The starting design was a 63-residue minibinder whose three helices lay against a GldM N-terminal domain-containing protein from Chryseolinea. All structures and binding outcomes described here were computed by a predictive model, and none was measured experimentally.

Target: MLLATLFSCQTGKNKNVALYNADSLITTQVAYLSEHKARLHKITKLGGKESEAATVPKSVKDWENELDIFRELASVNKPVNRRLYAVERSSDVKSNLEVKSFIGQPEPGKKEVEMPVKYLKVFYQNTPDNIRKIEAQYDESNALYTGSRFLKMEFQQVYNKTVLTSYSITGGQKIFMGDSVSYDISAFVTIPN

Starting design: MSKEEEYRRRSYELLEQLKQWFIRRQGGAAYAALERKIDRGGPESLKKLLEALKKMVPEVEAQ

Predicted complex (target, then binder):
């Protein structure tokens, strides 16, 4: 029976597997914010017209709908995409945070590979799971629209939990044969005591 | 039924299949703008819009 124990396929772990998982992060936020009945204060500018709303999203699905676009950032961690990104560490002197950056890299000698996430920066304090800010450029093009979006999320630490405090989505879109429209969405999240 | 009316009918059918996905990604105002392009489009623009919708439906279903 010693041969069966020798078939452990676990030799070395891929130490460069990403420390950040957008799907897991958003799933955790959606559950936490829904459970604690967080308030969402949202300011939207669309083509120069501004609107403002304050709500308490009532369900996990409502929070999922608000945060769904940020799940797209998980694509940097997919195995098929990892070679497309240079992963760098740096320090942000202004905020005194460590930064892990995923910077889009075309393959040498080949045409530029289309990558919706052009870059992703994860700002953290002390350990990589203590995330304080995420910034990303997300560009999308298909038969119905093109869009360029700067995505930002900010977090605080509450008793060993990373909790979303704000997000923003800034950019422009052009839908099928229409004019380009700019937009700016700023959202603030408050958890009642 | 004219070709224009057929293009319009087909475009509405396909756009309805994309409704949740499109609104989630681009918002209700952008969805309404596509509906207006179907309502007010001439034959050439409707044919182009129908071809775009035909491309998007399978791409969204594969997600």
């Amino acid at each position: 029976m010693l041969l069966a124990t020798l078939f452990s396929c676990q030799t070395g772990k891929n130490k460069n597997v990403a420390l950040y998982n957008a799907d897991s992060l958003i799933t955790t936020q959606v559950a936490y914010l829904s459970e604690h009945k967080a308030r969402l204060h949202k300011i939207t500018k669309l083509g120069g017209k501004e609107s403002e709303a304050a709500t308490v999203p009532k369900s996990v699905k409502d929070w999922e709908n608000e945060l769904d676009i940020f799940r797209e950032l998980a694509s940097v961690n997919k195995p098929v995409n990892r070679r497309l990104y240079a992963v760098e560490r740096s320090s942000d002197v202004k905020s005194n945070l460590e930064v892990k950056s995923f910077i889009g890299q075309p393959e040498p000698g080949k045409k530029e590979v289309e990558m919706p996430v052009k870059y992703l920066k994860v700002f953290y304090q002390n350990t990589p799971d203590n995330i304080r800010k995420i910034e990303a450029q997300y560009d999308e093009s298909n038969a119905l629209y093109t869009g360029s979006r700067f995505l930002k999320m900010e977090f605080q630490q509450v008793y060993n939990k990373t909790v979303l405090t704000s997000y923003s989505i800034t950019g422009g879109q052009k839908i099928f044969m229409g004019d380009s429209v700019s937009y700016d969405i700023s959202a603030f999240v408050t958890i009642p005591n | 039924m004219s070709k224009e009316e057929e293009y319009r009918r087909r475009s509405y059918e396909l756009l309805e299949q994309l409704k949740q996905w499109f609104i989630r990604r681009q918002g209700g105002a952008a969805y309404a703008a596509l509906e207006r392009k179907i309502d007010r489009g001439g034959p050439e623009s409707l044919k182009k819009l129908l071809e775009a919708l035909k491309k998007m439906v399978p791409e969204v279903e594969a997600q």

Much of the binder gathered around the target's hydrophobic Leu144, Tyr145, Ile175 and Phe176. Helix 1 supplied Trp21 and Phe22, helix 2 Ala30 and Lys37, and helix 3 Leu49, Ala52, Leu53 and Met56. In a more polar region, binder Arg25 formed salt bridges with target Glu72 and Glu140.

## Step 1: K37Q

Binder Lys37, which rested against target Phe176, became glutamine. The predicted effect was positive, and the variant became the running best. Gln37 kept that contact and hydrogen-bonded to the target backbone at Ile175 and Met177, while binder Gln26 gained a bond to target Gln173. A neutral amide, both donor and acceptor, probably suited this exposed backbone.

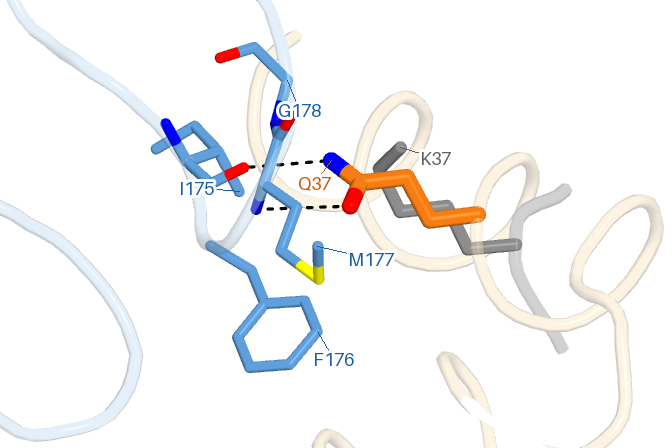
K37Q, with the old side chain gray, the new one orange, and target Ile175, Phe176 and Met177 blue. Only one of the repeated predictions is pictured each time, with dashes for its possible hydrogen bonds; only those that persist from model to model count as bonds in the text.

## Step 2: L49F

In helix 3, phenylalanine replaced Leu49, another neighbor of target Phe176. This was predicted to be very damaging. The ring reached target Leu144 as well as Phe176, but binder Ala52 lost Phe176 and binder Leu53 lost Leu144. The new packing may have come at the expense of a better existing fit.

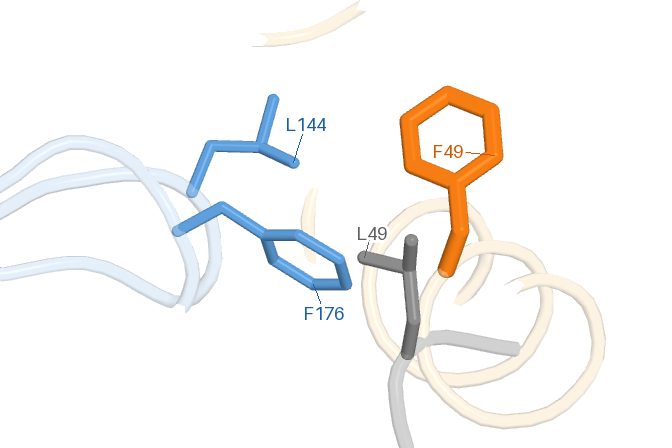
L49F beside target Leu144 and Phe176.

## Step 3: W21R

Trp21 of helix 1, which lay against target Tyr145, was changed to arginine. The predicted effect was strongly negative. Arg21 found no lasting partner, although binder Gln26 gained hydrogen bonds to target Tyr145 and Arg149. A flexible, charged chain was apparently a poor substitute for the broad indole surface.

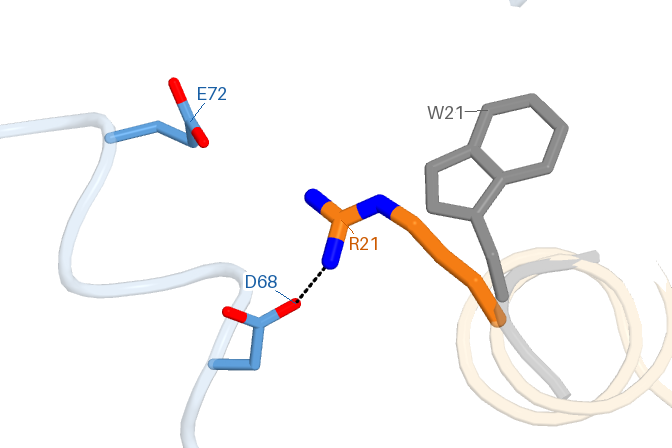
W21R near target Asp68 and Glu72, with the old binder laid onto the new pose.

## Step 4: Q26K+L53Y

The binder's loop residue Gln26 had touched target Tyr145 and bonded to Gln173, while Leu53 in helix 3 met target Leu144. Replacing them with lysine and tyrosine was predicted to be highly damaging. The binder could no longer be placed reliably, so contacts offered no explanation, and neither change could be singled out.

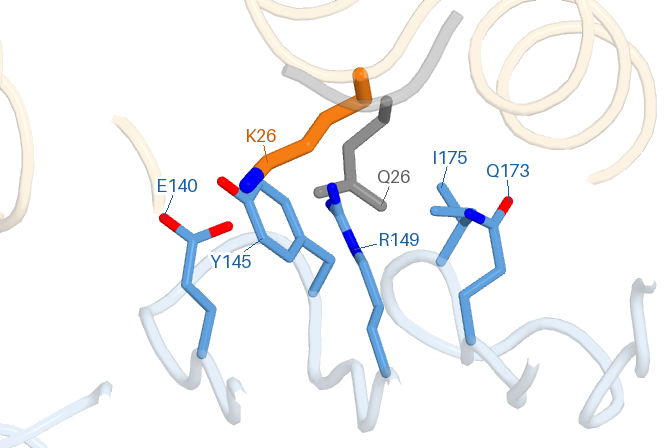
Q26K laid onto the earlier pose, near target Tyr145, Arg149 and Gln173.

## Step 5: L49W

Binder Leu49, beside target Phe176, next became tryptophan. The predicted effect was negative. Trp49 spanned target Leu144, Phe176 and Met177, but binder Ala30 lost target Ile175, and Gln37 lost both its bond to Ile175 and its contact with Phe176. Both aromatic replacements seemed to disturb neighboring contacts, although size alone could not explain why the larger did less harm.

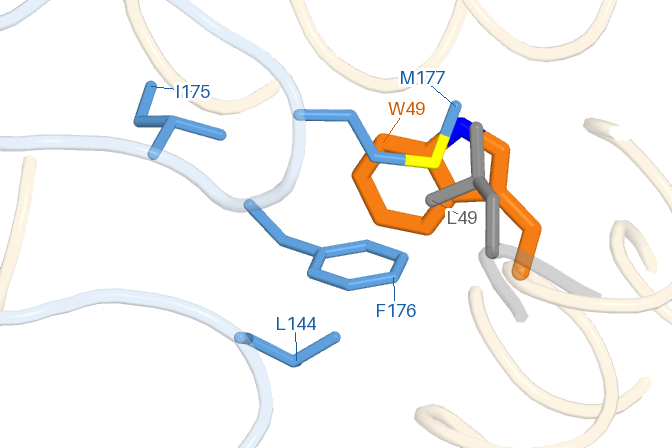
L49W among target Leu144, Ile175, Phe176 and Met177.

## Step 6: L34D+L53F

Two binder leucines changed: Leu34 in helix 2, against target Ile175, became aspartate, and Leu53, against target Leu144, became phenylalanine. Together they had a strongly negative predicted effect and left no dependable pose. Burying a carboxylate beside hydrophobic groups was a plausible cost, but the added ring might also have contributed.

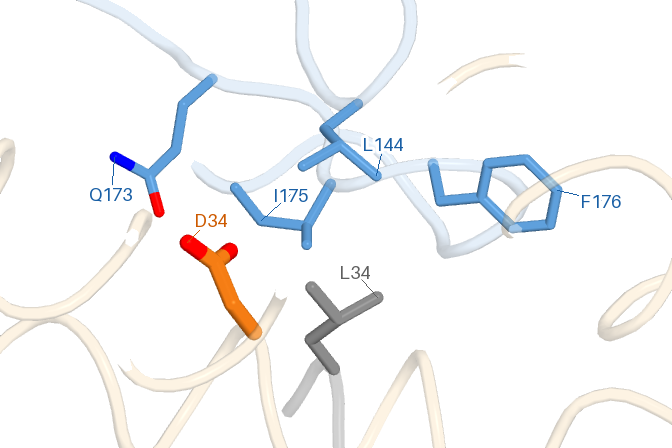
L34D laid onto the earlier pose, near target Leu144, Ile175 and Phe176.

## Step 7: Q26T

Threonine took the place of binder Gln26, the partner of target Tyr145 and Gln173. The change was predicted to be damaging. Thr26 touched target Gln173 and Tyr183 without the former hydrogen bond, and binder Phe22, Ala30 and Gln37 lost contacts with target Ile175. The short, branched side chain probably lacked glutamine's reach.

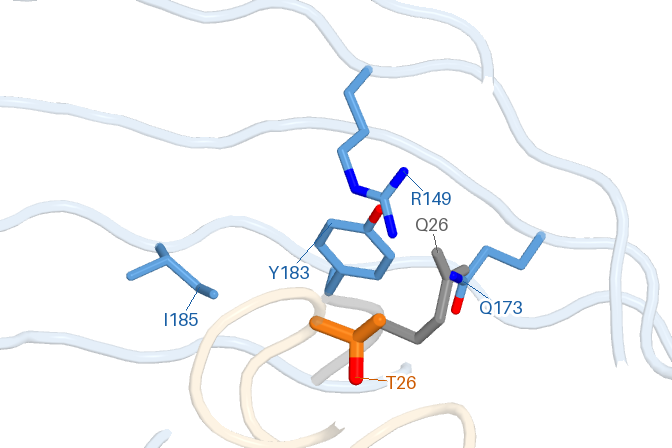
Q26T near target Gln173 and Tyr183, with the old binder laid onto the new pose.

## Step 8: L53W

Binder Leu53, which nestled against target Leu144, was enlarged to tryptophan. The predicted effect was sharply negative, and the binder's placement became uncertain. An indole may have been too bulky for a space that accommodated leucine.

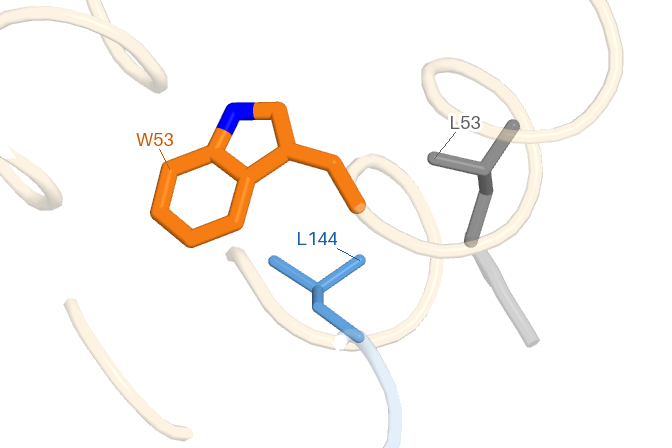
L53W beside target Leu144.

## Step 9: Q26F

Binder Gln26, still touching target Tyr145 and bonded to Gln173, became phenylalanine. This was predicted to be severely damaging, and no trustworthy arrangement emerged. Taken with the threonine result, it suggested that the loop favored a long, neutral side chain capable of hydrogen bonding.

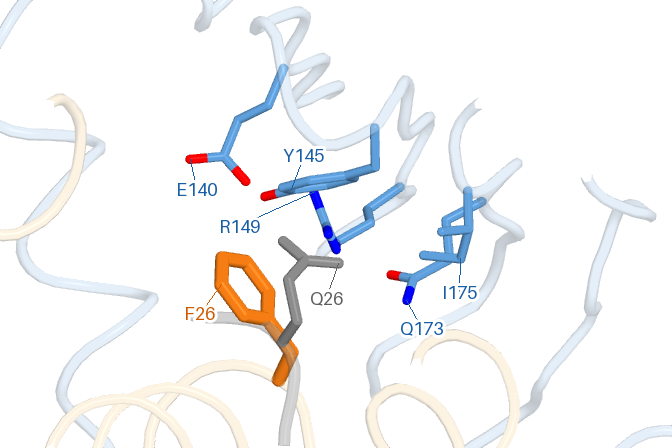
Q26F near target Tyr145, Arg149 and Gln173.

## Step 10: Q37H+A52V

Histidine replaced binder Gln37, which bonded to the target backbone around Phe176, and valine replaced binder Ala52, which touched target Ala143 and Phe176. The pair had a negative predicted effect. Val52 added contact with target Leu144, whereas His37 stayed against Phe176 without the backbone bonds. Their loss was a likely cause, though the changes were not tested separately.

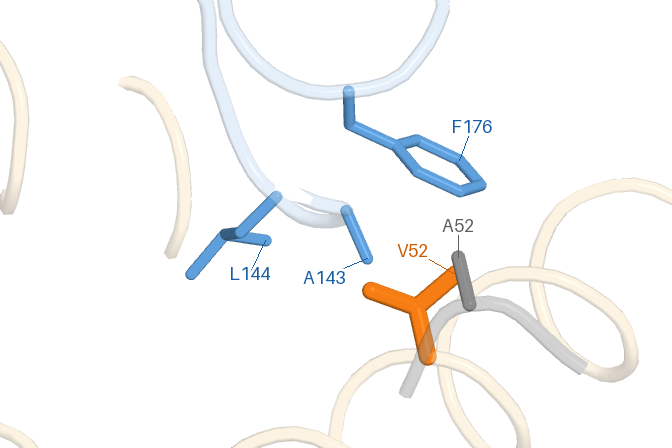
A52V beside target Ala143, Leu144 and Phe176.

## Step 11: Q17E+Q37R

Gln17 in helix 1, which had no persistent target contact, became glutamate, while Gln37, bonded to target Ile175 and Met177, became arginine. The combination was predicted to be damaging. Glu17 remained unengaged, Arg37 bonded only to the backbone of target Phe176, and binder Gln26 lost its bond to target Gln173. Arginine perhaps matched this backbone less well than glutamine, although an effect of Glu17 could not be excluded.

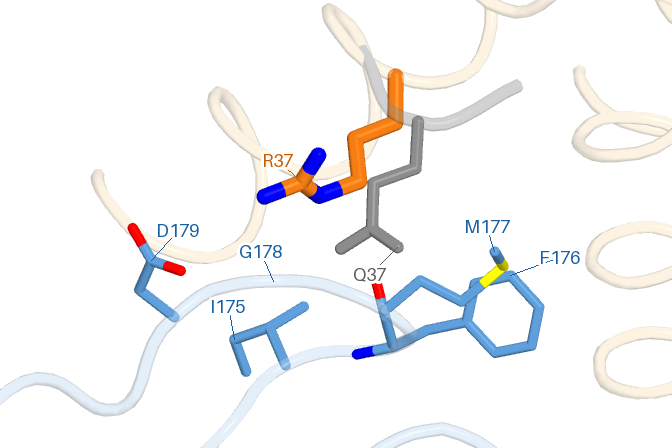
Q37R alongside the target segment from Ile175 to Asp179.

## Step 12: R25Q+K54Q

Arg25 in helix 1 and Lys54 in helix 3 both became glutamine. Arg25 had paired with target Glu72 and Glu140 and bonded through its backbone to Arg149; Lys54 had no regular partner. The predicted effect was strongly positive, and both changes joined K37Q in the running best.

Gln25 kept the backbone bond, hydrogen-bonded to Glu72 and lay against target Ile69. Nearby, binder Ile23 reached target Asn65, and binder Arg24 formed a backbone-to-backbone bond with Ile69. Binder Gln26 left target Tyr145 and Gln173 for target Lys42, while Phe22 lost target Ile175. The smaller, neutral residue at position 25 may have let the helix end settle more closely, but its contribution was not isolated from that of K54Q.

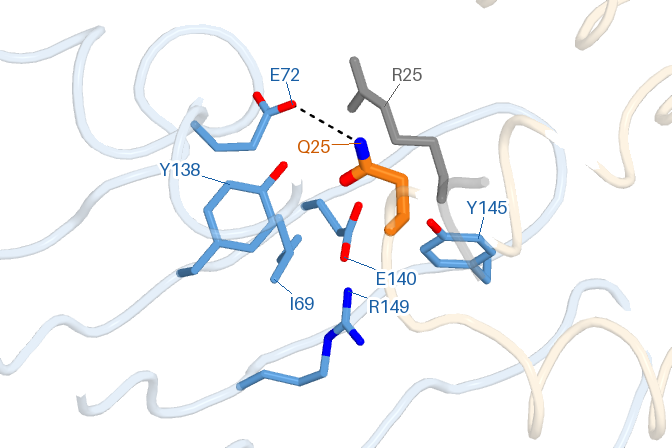
R25Q among target Ile69, Glu72, Glu140 and Arg149.

## Step 13: M56L+E59N

In helix 3, Met56 covered target Asn142, Ala143 and Leu144, while Glu59 only grazed the first two. Changing them to leucine and asparagine was predicted to be very damaging and left the pose unresolved. Branched leucine might have followed this surface less readily than flexible methionine, though losing the charge at position 59 could also have mattered.

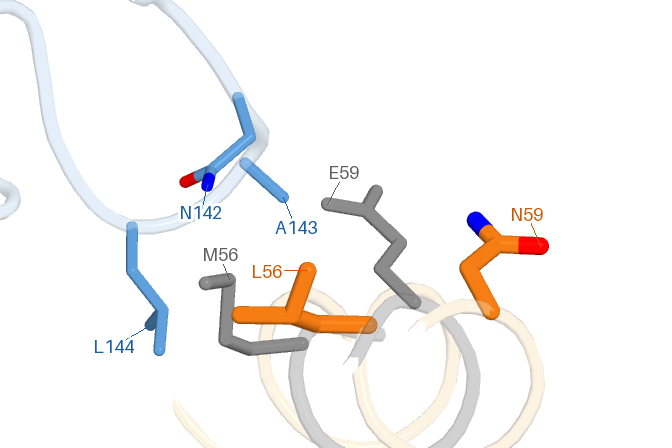
M56L+E59N beside target Asn142, Ala143 and Leu144.

## Step 14: A29P+M56Q

Ala29, early in helix 2, touched target Leu46, Val181 and Tyr183 and bonded to Tyr183 through its backbone. It became proline, while binder Met56, over target Asn142 to Leu144, became glutamine. The predicted effect was strongly negative. The binder shifted, and Pro29 retained only target Leu46. Gln56 still touched Asn142 and Leu144 and bonded to the Ala143 backbone, so the more evident losses lay around the proline.

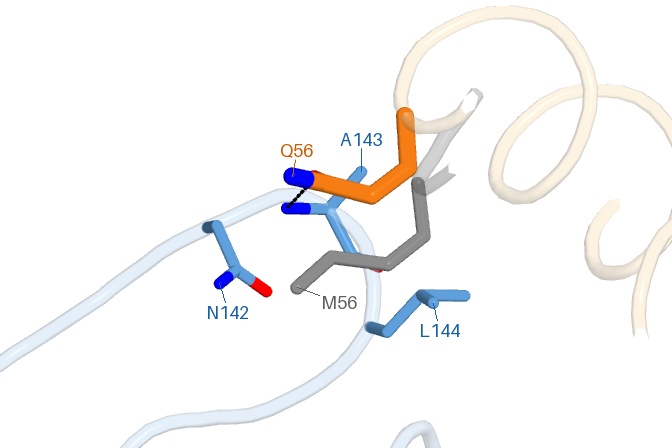
M56Q beside target Asn142, Ala143 and Leu144.

## Step 15: A29P

Proline alone now replaced binder Ala29, the neighbor of target Leu46, Val181 and Tyr183. It was predicted to be highly damaging. The pose shifted again, Pro29 kept only Leu46, and binder residues 23 to 25 lost their contacts with target Asn65 and Ile69. Proline lacks a backbone NH and adds a rigid ring, either of which could have disrupted the fit with Tyr183. It sufficed for a large loss, leaving the effect of M56Q unknown.

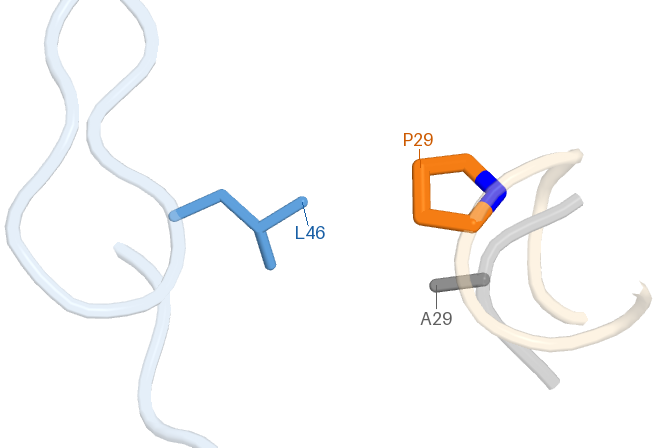
A29P near target Leu46, with the old binder laid onto the new pose.

## Step 16: F22E+R24I

In helix 1, Phe22 lay against target Leu144 and Tyr145, and Arg24 touched target Asp68 and bonded to the Ile69 backbone. Their replacement by glutamate and isoleucine had a large negative predicted effect, with no reliable placement. Either a charge against the hydrophobic patch or the loss of a positive group near Asp68 could have been responsible.

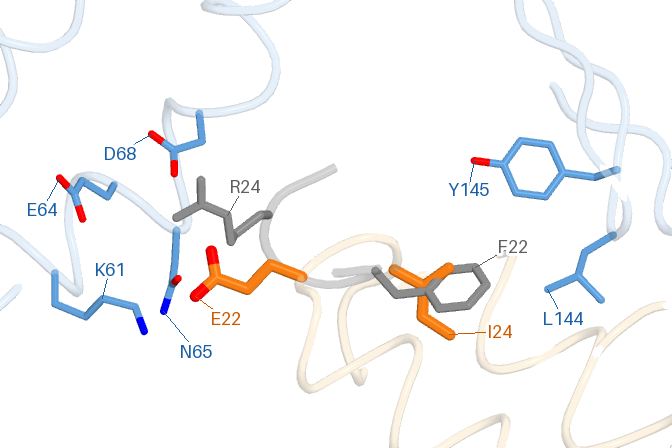
F22E+R24I laid onto the earlier pose, near target Asn65, Asp68, Leu144 and Tyr145.

## Step 17: F22Y+E59D

Binder Phe22, against target Leu144 and Tyr145, became tyrosine, and Glu59, at the fringe of target Asn142 and Ala143, became aspartate. These changes were predicted to be severely damaging, and the pose was again uncertain. Burial of the new hydroxyl was a possible reason, but it could not be separated from the shortening at position 59.

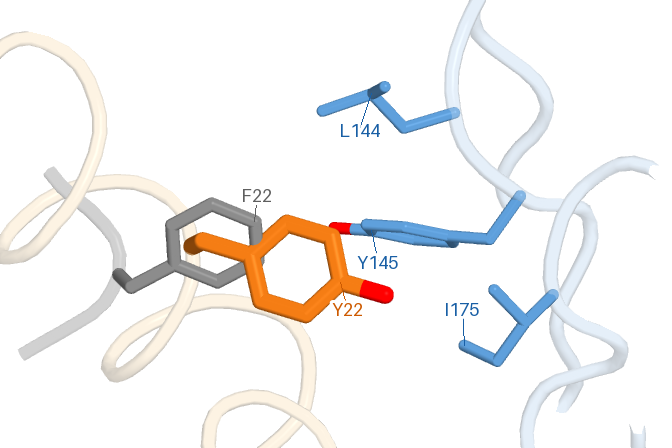
F22Y laid onto the earlier pose, near target Leu144, Tyr145 and Ile175.

## The final design and the target's preferences

The best design overall carried R25Q+K37Q+K54Q. Together these changes were predicted to be highly advantageous over the start, and the interface was modelled with confidence.

Final design: MSKEEEYRRRSYELLEQLKQWFIRQQGGAAYAALERQIDRGGPESLKKLLEALQKMVPEVEAQ

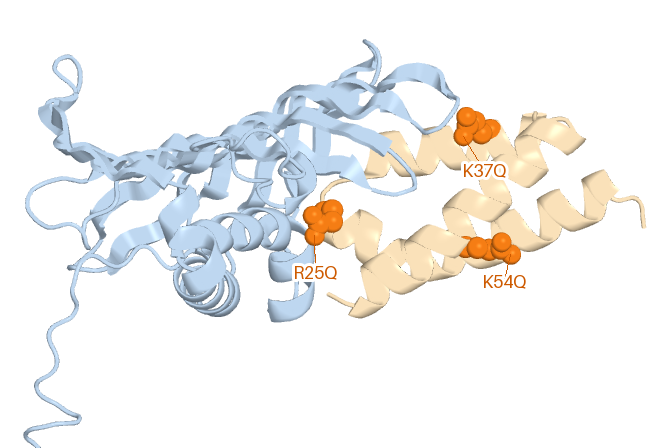
The final complex, with the target pale blue, the binder pale orange and the side chains changed from the start as orange spheres.

The predictions favored a closely fitted hydrophobic cover for target Leu144, Tyr145 and Ile175. The binder provided it with aromatic Trp21 and Phe22, aliphatic Leu34 and Leu53, and flexible Met56. Small Ala29, with its backbone available for bonding, suited the target's strand surface at Tyr183.

Around this core, the predictions favored neutral amides. Binder Gln37 bonded to the target backbone, finally at Phe176 and Met177; Gln26 reached target Lys42, Tyr167 and the Glu66 backbone; and Gln25, introduced together with Gln54, engaged target Glu72.

Single changes argued against aromatic rings at binder position 49, tryptophan at 53, arginine at 21, threonine or phenylalanine at 26, and proline at 29. Paired changes warned less conclusively against acidic groups at 22 or 34, tyrosine at 22, and histidine or arginine at 37. Overall, the predictions favored preserving the hydrophobic fit and adding well-placed hydrogen bonds at its edges.